Designing a nanobody against a Thorarchaeota SWIM-type domain protein

The chemical problem at this site is its mixed surface. Helices, strands and loops place apolar patches beside exposed backbone groups and charges of both signs, and a binder must pay for every polar group it takes away from water. The target is a SWIM-type domain-containing protein from a Thorarchaeota archaeon, and the binder is a 112-residue nanobody. All structures and binding outcomes here are computed predictions, not measurements.

Target sequence: MVLNMHEANMIAEPEISQETIQYFRDRYGNRFIRALRAVEEGNVKLYTFQPSGTSLWVVSGREHDYLVMPSVFCSCRSFYQDVVIARKAPFCYHLLAQRIAEIRGQYKTINESDSARRSLLAMLRNAV

Starting nanobody: EVQLVESGGGLVQAGGSLRLSCVASGIILRLNLMAWYRQPPGNERDWVATIQNDDINYADSVKGRFTVSRDNAKNTLYLQMNSLEPEDTATYYCWDGPLSIWGQGTLVTVSS

Co-folded model of the target and the binder:
Amino acid sequence: MVLNMHEANMIAEPEISQETIQYFRDRYGNRFIRALRAVEEGNVKLYTFQPSGTSLWVVSGREHDYLVMPSVFCSCRSFYQDVVIARKAPFCYHLLAQRIAEIRGQYKTINESDSARRSLLAMLRNAV
Amino acid sequence: EVQLVESGGGLVQAGGSLRLSCVASGIILRLNLMAWYRQPPGNERDWVATIQNDDINYADSVKGRFTVSRDNAKNTLYLQMNSLEPEDTATYYCWDGPLSIWGQGTLVTVSS
């Protein structure tokens, strides 16, 4: 799980206190700062598809968009290398950004038909 | 392990009221993007209402009669249905956008 219940409650507060920022910086380092920036800059998106009701999370980087499966997977290189292989980090900043955005309700929602899902997934594969 | 469970459906006469509940169980949820849909017998699923953060939007067919509300402390979404008509007869489903999940549905039958 990205962020436990206590951490999620701190992120959920209407104004994130300086004490909360320091806690997350001490614990997650630059990943927290990058994640918070991604949320503030509108780089976390939720695609919803109808009629199936399925959804996909996408976090935009500078050059690429990344598929994010909450608490499970990110298509970025850092997830594979640092989280899965080296086990040097509990998650990448994209996973953290998605979690913060979800908790705060701060993400763009893009509504599409199910027929557009295949094209989106193809585009995201090229970003890996 | 996360589930949406609808309840509150039943049989009601035209002009009556019902309140549906959708309880989200499992992990901590912020009910940021949720919706109600309904599926009339023999028909496709129709959109009823969506809540996104503080914004609530309704299908034209239910505006003024249905009200969505939310209790984040209880992880519960509500649909207050007033002035029910026979055309409102359907299985009502709760949907959560972030988790990409549907509830099992609760049947509402409105008789003449």

Numbering runs sequentially along each chain, without an antibody scheme. Target residues are labelled as such, and all others belong to the binder.

At the start, CDR3 lies along the target strand carrying Gly53, Thr54 and Ser55, flanked by framework Tyr37 and Trp102. CDR2 reaches target Gly105 and Thr109, while CDR1 touches target Met1, Glu102 and Gly105. Each mutant is made from and compared with the working design, meaning the best so far, which is initially this sequence.

Mutant 1. When Gln52His is introduced into the working design, predicted binding is greatly weakened. Gln52, in CDR2, hydrogen-bonds to target Thr109, and with histidine no reliable complex emerges. The shorter, stiffer side chain may fail to replace that bond in this background, although there is no trustworthy structure to confirm it.

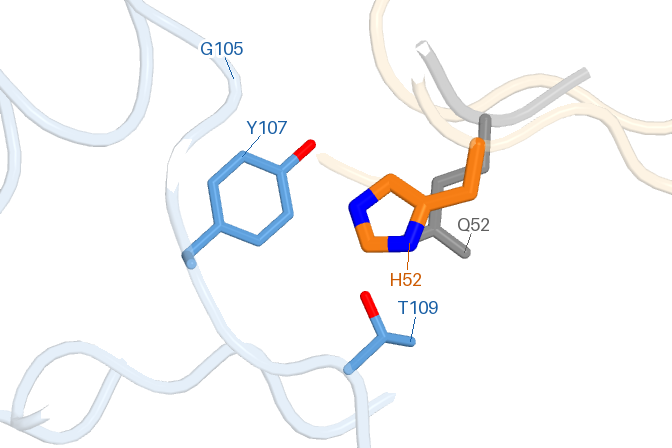
Gln52His beside target Gly105, Tyr107 and Thr109, with the old side chain gray, the new one orange and target residues blue. The close-ups each come from a single predicted structure, whose polar contacts are dashed; the text goes by what most predictions agree on, which may be fewer bonds.

Mutant 2. Asn32Ser, set against the working design, is predicted to bind more weakly. Asn32, in CDR1, hydrogen-bonds to the backbone of target Glu102 and rests against target Gly105. Serine holds no lasting contact, probably for lack of reach. The binder shifts, bringing Leu31 onto target Arg104 and Leu99 onto target Pro70, but Asn53 and Trp102 lose their hydrogen bonds to the target backbone.

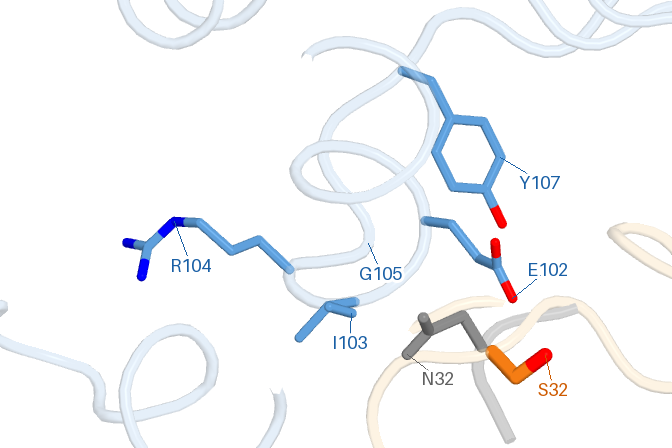
Asn32Ser with target Glu102, Arg104, Gly105 and Tyr107.

Mutant 3. The Arg30Glu + Gly97Ala variant is expected to bind far less strongly. Arg30, in CDR1, only grazes target Ala12 and Ile103, while Gly97, in CDR3, makes a backbone hydrogen bond to target Ser55. The mutant has no dependable placement. Either the charge reversal or a methyl group added close to the target strand could be responsible.

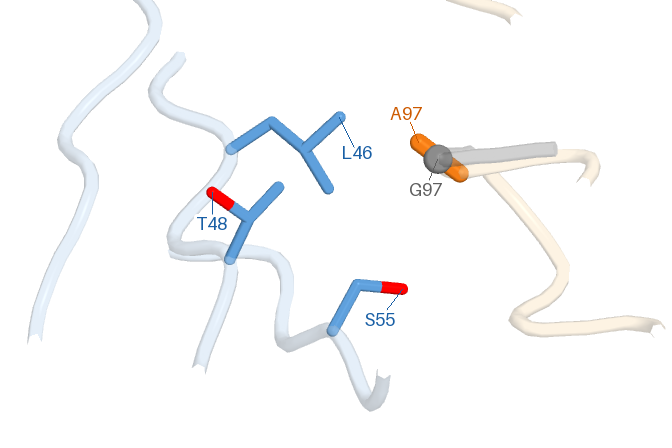
Gly97Ala with target Leu46, Thr48 and Ser55.

Mutant 4. Asn53Trp is assessed as a much worse binder in the prediction. Asn53, in CDR2, hydrogen-bonds to the backbone of target Gly105, and with tryptophan the complex becomes uncertain. A small amide suits a close approach to a loop backbone, whereas a bulky indole would plausibly struggle to make the same bond.

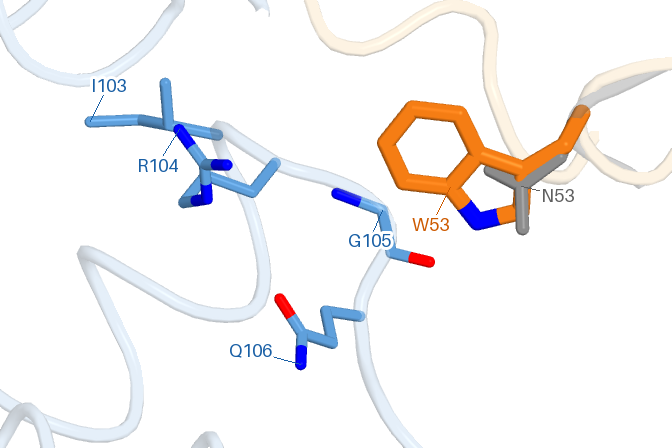
Asn53Trp laid onto the earlier design's pose, with target Ile103, Arg104, Gly105 and Gln106.

Mutant 5. The Leu31Phe + Leu99Arg form of the binder is predicted to grip the target more tightly. Leu31, in CDR1, has no persistent partner, whereas phenylalanine lies against target Arg104. Leu99, in CDR3, merely brushes target Glu102, whereas arginine forms a salt bridge with it, despite approaching the like charge of the target's own Arg99. Ile28 gains contact with target Ala8, and Asn32 gives up its backbone bond and packing. Both new side chains complement their partners, so this pair alone cannot apportion the credit. It becomes the working design.

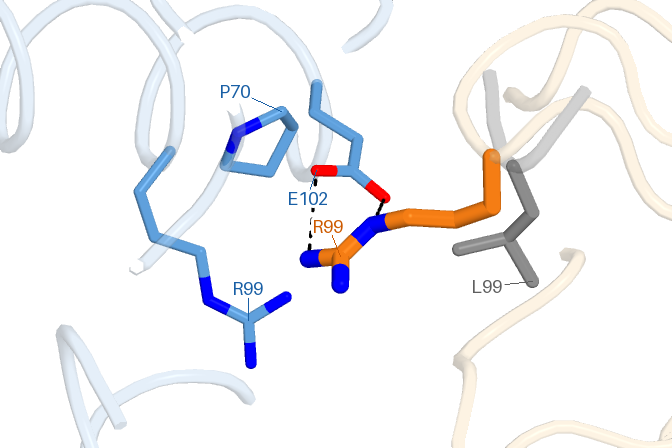
Leu99Arg with target Pro70, Arg99 and Glu102.

Mutant 6. When Ile28Pro is introduced, predicted binding is weakened. Ile28, in CDR1, now covers Met5, Ala8 and Asn9 on the target's N-terminal helix, but proline reaches only target Met5. The compact ring probably covers too little of the helix, and it may also restrict the loop's backbone.

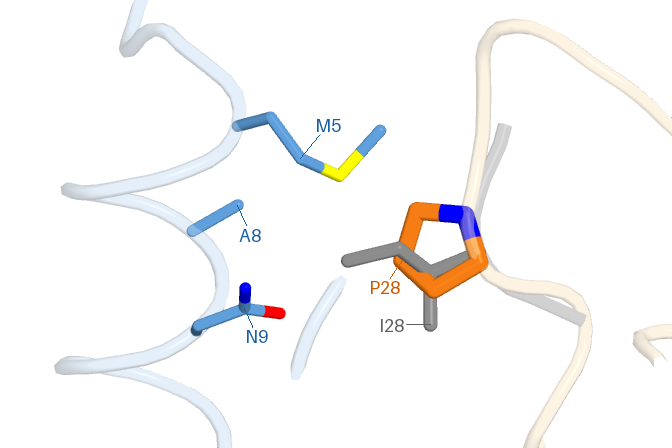
Ile28Pro with target Met5, Ala8 and Asn9.

Mutant 7. Compared with the working design, Asn53Asp + Gly97Phe is predicted to be much weaker. The original residues bond to target Gly105 and Ser55 respectively, and the mutant finds no convincing binding mode. Aspartate lacks asparagine's side-chain hydrogen-bond donor, and phenylalanine adds a large ring beside the target strand. Either change could explain the loss.

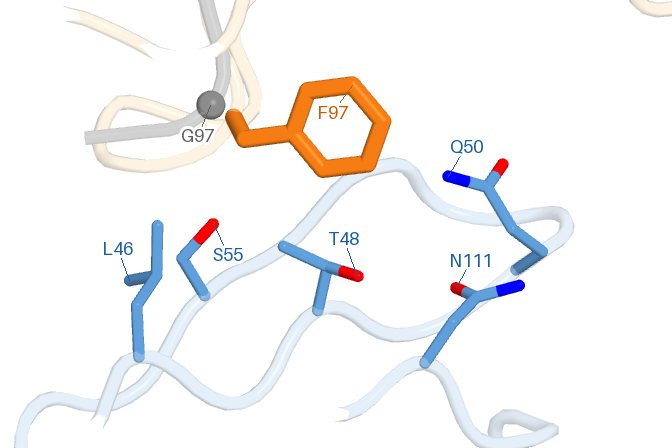
Gly97Phe laid onto the earlier design's pose, with target Leu46, Thr48, Gln50 and Ser55.

Mutant 8. The Gly97His variant is predicted to bind far less strongly. Histidine keeps the backbone bond to target Ser55 and adds packing on target Thr48, but Trp95 loses its own contact with that threonine. The hydrogen bonds from Tyr37 to target Gln50 and from Asn53 to target Gly105 disappear, and Asp96 moves near the like charge of target Glu102. Phe31 gains contact with target Gly105, to little avail. A side chain at 97 appears to crowd its neighbours, which would also fit the alanine and phenylalanine mutants.

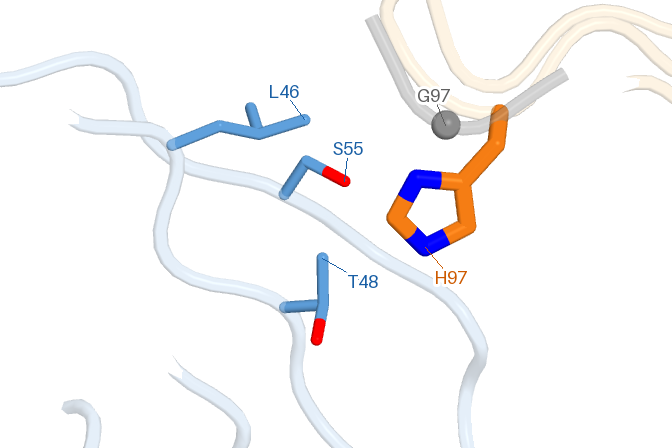
Gly97His with target Leu46, Thr48 and Ser55.

Mutant 9. Ile28Ala + Pro98Ile is modelled as a much worse binder. Ile28 covers the N-terminal helix, while Pro98, in CDR3, sits against target Trp57 and Glu102 and makes a backbone bond to that tryptophan. No reliable complex remains. Alanine offers less apolar surface, and isoleucine gives up a rigid ring suited to an aromatic face, but their effects cannot be separated.

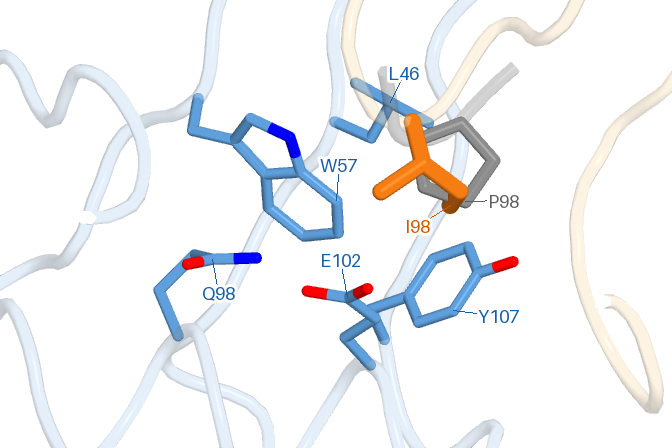
Pro98Ile with target Leu46, Trp57, Glu102 and Tyr107.

Mutant 10. The Ile28Trp form is predicted to grip the target far less tightly. Tryptophan keeps target Ala8 and Asn9 and trades target Met5 for Ala12, while Tyr37 gains packing on target Gln50. These contacts do not explain so large a loss. Together with the proline result, the outcome suggests that shape matters more here than sheer surface area.

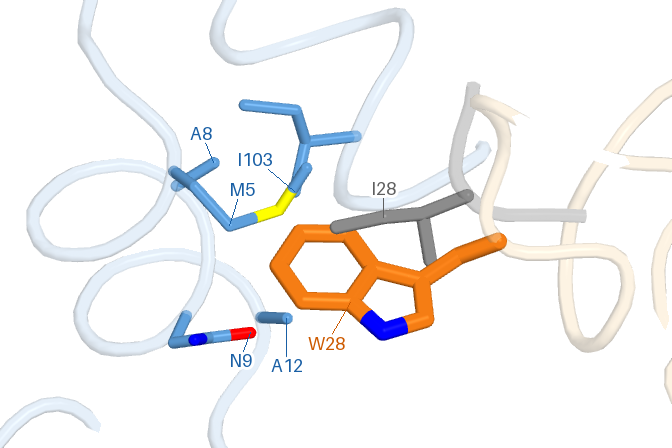
Ile28Trp with target Met5, Ala8, Asn9 and Ala12.

Mutant 11. When Gln52His is introduced into the current working design, predicted binding is improved. In place of glutamine's bond to target Thr109, histidine hydrogen-bonds to the backbone of target Gly105 and packs against that glycine and target Tyr107. Phe31 also gains target Ala12. This is the substitution of mutant 1, and the backgrounds differ only by Leu31Phe + Leu99Arg. That pair presumably seats the binder so that the imidazole can serve as both a polar partner and a flat packing surface. His52 is carried forward.

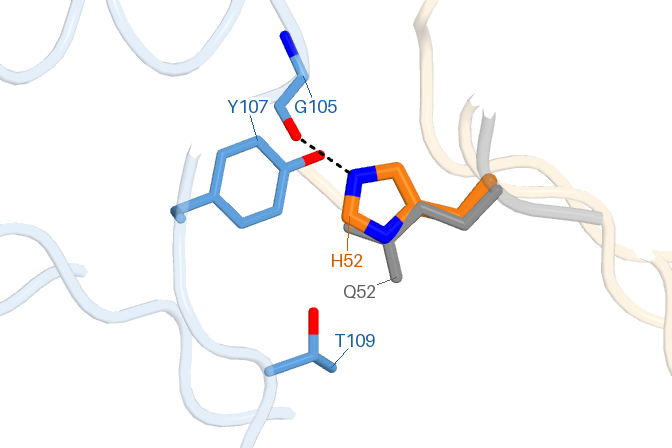
Gln52His with target Gly105, Tyr107 and Thr109.

Mutant 12. Against the working design, His52Thr is predicted to be much weaker. Histidine engages target Gly105 and Tyr107, whereas the threonine mutant cannot be placed with confidence. Threonine can hydrogen-bond, but it is shorter than either histidine or glutamine and has no ring, so it probably cannot span the gap.

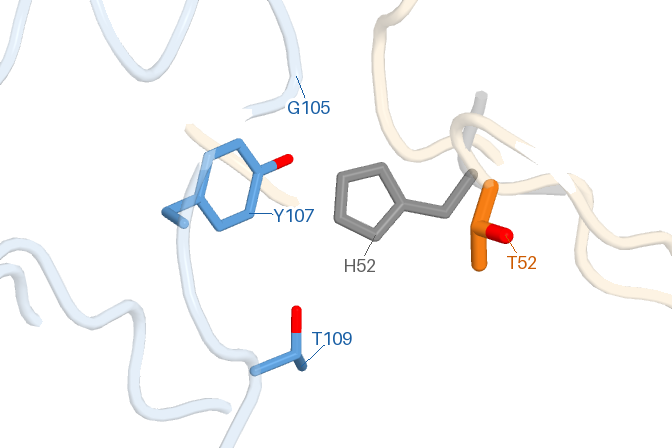
His52Thr with target Gly105, Tyr107 and Thr109.

Mutant 13. The Arg99Thr variant is predicted to bind less strongly. Threonine removes the nearby like charge, but it also loses the salt bridge and scarcely reaches target Glu102. Leu33 gains target Tyr107 and Thr109, and Pro98 gains target Leu46, while Ile28 and Phe31 leave target Ala12 and His52 stops packing on target Gly105. The salt bridge seems worth more than the repulsion costs, supporting a role for arginine in mutant 5.

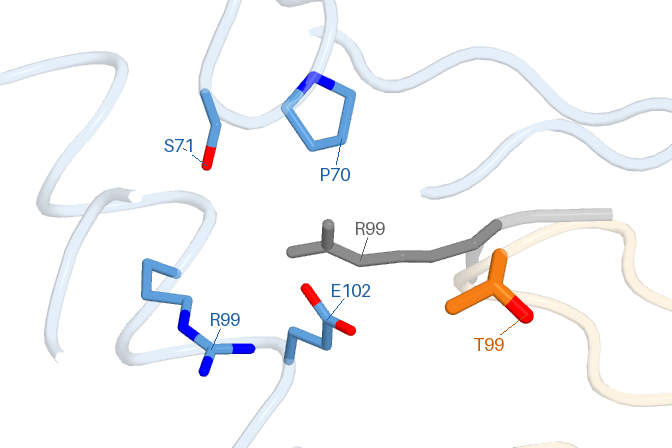
Arg99Thr with target Pro70, Ser71, Arg99 and Glu102.

Mutant 14. Phe31Gly is assessed as a roughly neutral change for predicted binding. The ring's contacts with target Ala12 and Arg104 vanish, glycine only skims target Gly105, and Ile28 leaves target Met5, Ala8 and Asn9. In exchange, Asn32 bonds to the backbone of target Glu102 and both bonds to and packs on target Tyr107. CDR1 apparently has an alternative arrangement of similar value, so the ring is not essential. With no gain, the working design keeps Phe31.

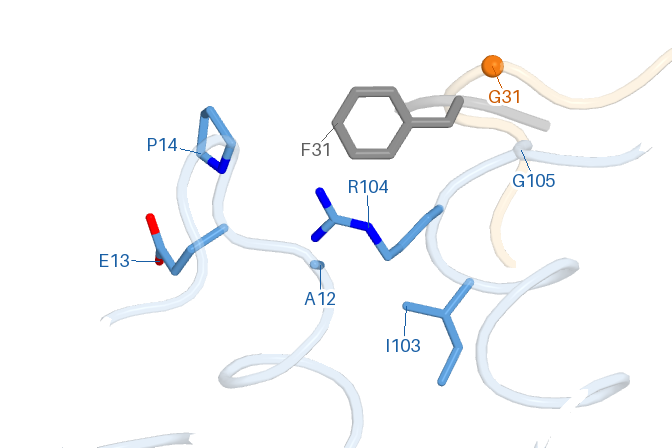
Phe31Gly with target Ala12, Pro14, Arg104 and Gly105.

Mutant 15. The Asn32Phe + Gly97Phe form is predicted to grip the target far less tightly. Asn32 has only a marginal contact with target Glu102, and Gly97 bonds to target Ser55. With both rings installed, no credible complex forms in the prediction. Crowding at 97 would suffice, judging from mutant 8, so this says little about phenylalanine at 32.

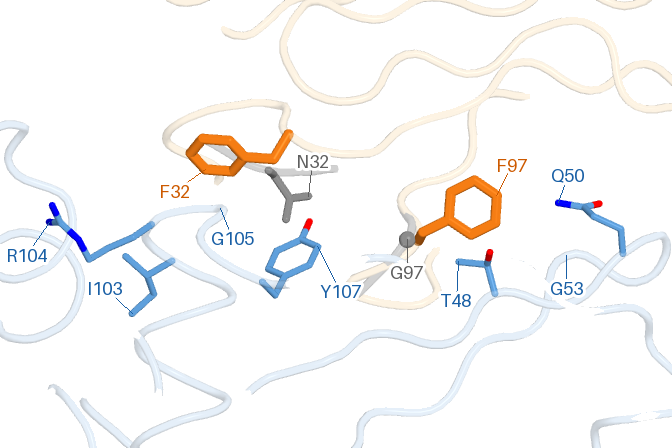
Asn32Phe + Gly97Phe with target Thr48, Gln50, Arg104, Gly105 and Tyr107.

Mutant 16. When Trp95Val + Ser100Asn is introduced, predicted binding is greatly weakened. In CDR3, Trp95 covers target Thr48 and Gly53 and bonds to the glycine's backbone, while valine makes no lasting contact. Ser100 rests on target Thr54 and bonds to both backbone and side chain of target Ser55, while asparagine only touches target Gly53. The binder shifts, with Leu33 gaining target Leu46, Thr48 and Tyr107 and Ile28 leaving target Met5, Ala8 and Asn9. Both substitutions remove bonds to the strand, so both may contribute.

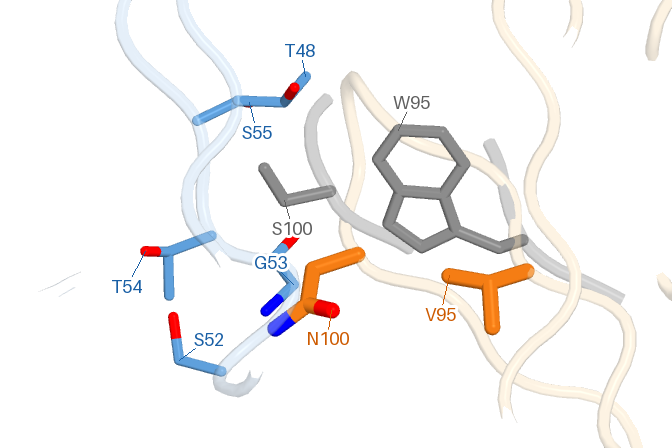
Trp95Val + Ser100Asn with target Thr48, Gly53, Thr54 and Ser55.

Mutant 17. Asn32Arg, set against the working design, is predicted to bind more strongly. Where asparagine hardly reaches target Glu102, arginine packs along it and forms a salt bridge. The binder's Arg99 also gains packing on this glutamate, which is now held from both CDR1 and CDR3. Length and positive charge probably supply what serine lacks in mutant 2. This becomes the working design.

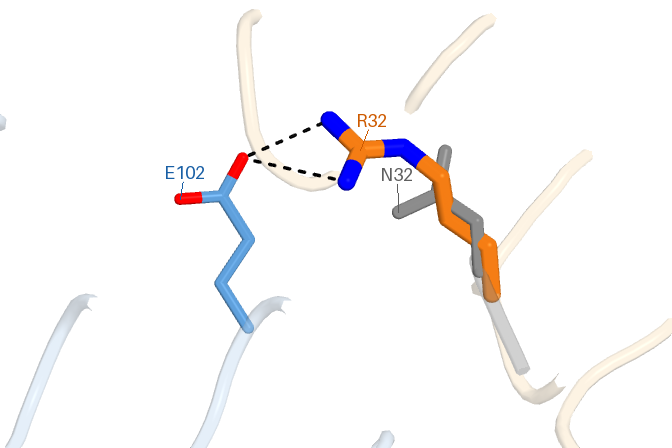
Asn32Arg with target Glu102.

Mutant 18. The Trp95Val + Ser100Tyr variant is expected to bind far less strongly. Valine again loses the tryptophan's contacts. Tyrosine bonds to the backbone of target Ser52 and spreads over target Ser52, Gly53 and Thr54, but gives up serine's bonds to target Ser55. The bonds from Tyr37 to target Gln50, Gly97 to target Ser55 and Pro98 to target Trp57 go too. The new packing seems a poor exchange for this network, though neither substitution is isolated.

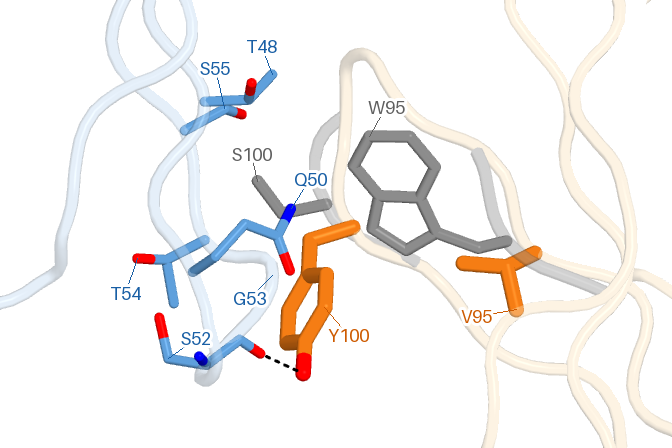
Trp95Val + Ser100Tyr with target Thr48, Ser52, Gly53, Thr54 and Ser55.

Mutant 19. Ile28Pro + Ser100Ile is modelled as a much worse binder. Proline loses isoleucine's hold on target Met5, Ala8, Asn9 and Ala12. Ile100 touches target Thr54 and Ser55 but has no hydroxyl and loses serine's hydrogen bonds. Arg30 and Phe31 also leave target Ala12, and Arg30 leaves target Pro14, while Leu33 and Pro98 gain the same contacts as in mutant 13. Proline alone is unfavorable in an earlier background, so the share due to Ile100 is uncertain.

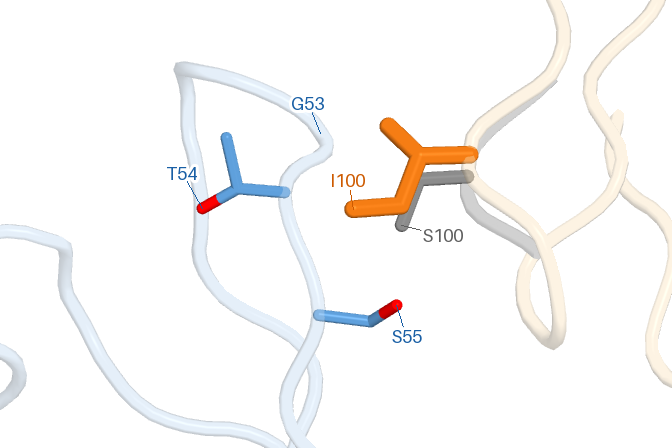
Ser100Ile with target Gly53, Thr54 and Ser55.

The best design overall is mutant 17, carrying Leu31Phe + Asn32Arg + Gln52His + Leu99Arg. It is predicted to bind far better than the starting nanobody, with a confidently modelled interface.

Final nanobody: EVQLVESGGGLVQAGGSLRLSCVASGIILRFRLMAWYRQPPGNERDWVATIHNDDINYADSVKGRFTVSRDNAKNTLYLQMNSLEPEDTATYYCWDGPRSIWGQGTLVTVSS

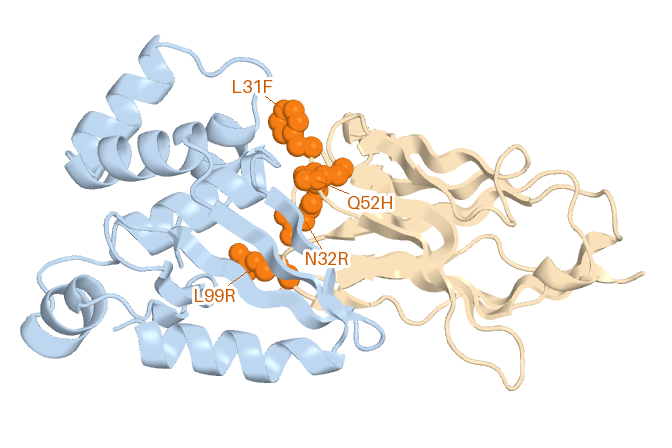
The whole final complex, with the target pale blue, the binder pale orange and side chains that differ from the start as orange spheres.

The predictions favor a binder that follows the target's Gly53 to Trp57 strand closely, using an indole at 95, glycine at 97, proline at 98 and a small hydroxyl at 100, with Tyr37 and Trp102 alongside. The evidence is most direct for glycine, since 95, 98 and 100 change only in pairs. Target Glu102 favors long, positive side chains at 32 and 99, even with the target's Arg99 nearby. The target loop at Gly105 and Tyr107 suits a small amide at 53 and histidine at 52, the latter only in a background containing Phe31 and Arg99. The N-terminal helix prefers a medium-sized, branched apolar residue at 28, with Arg30 beside it, while the ring at 31 appears dispensable.

The predictions argue against a side chain at 97, bulk at 53, proline or tryptophan at 28, short side chains at 32, 52 or 99, and packing gained at the expense of hydrogen bonds to the strand.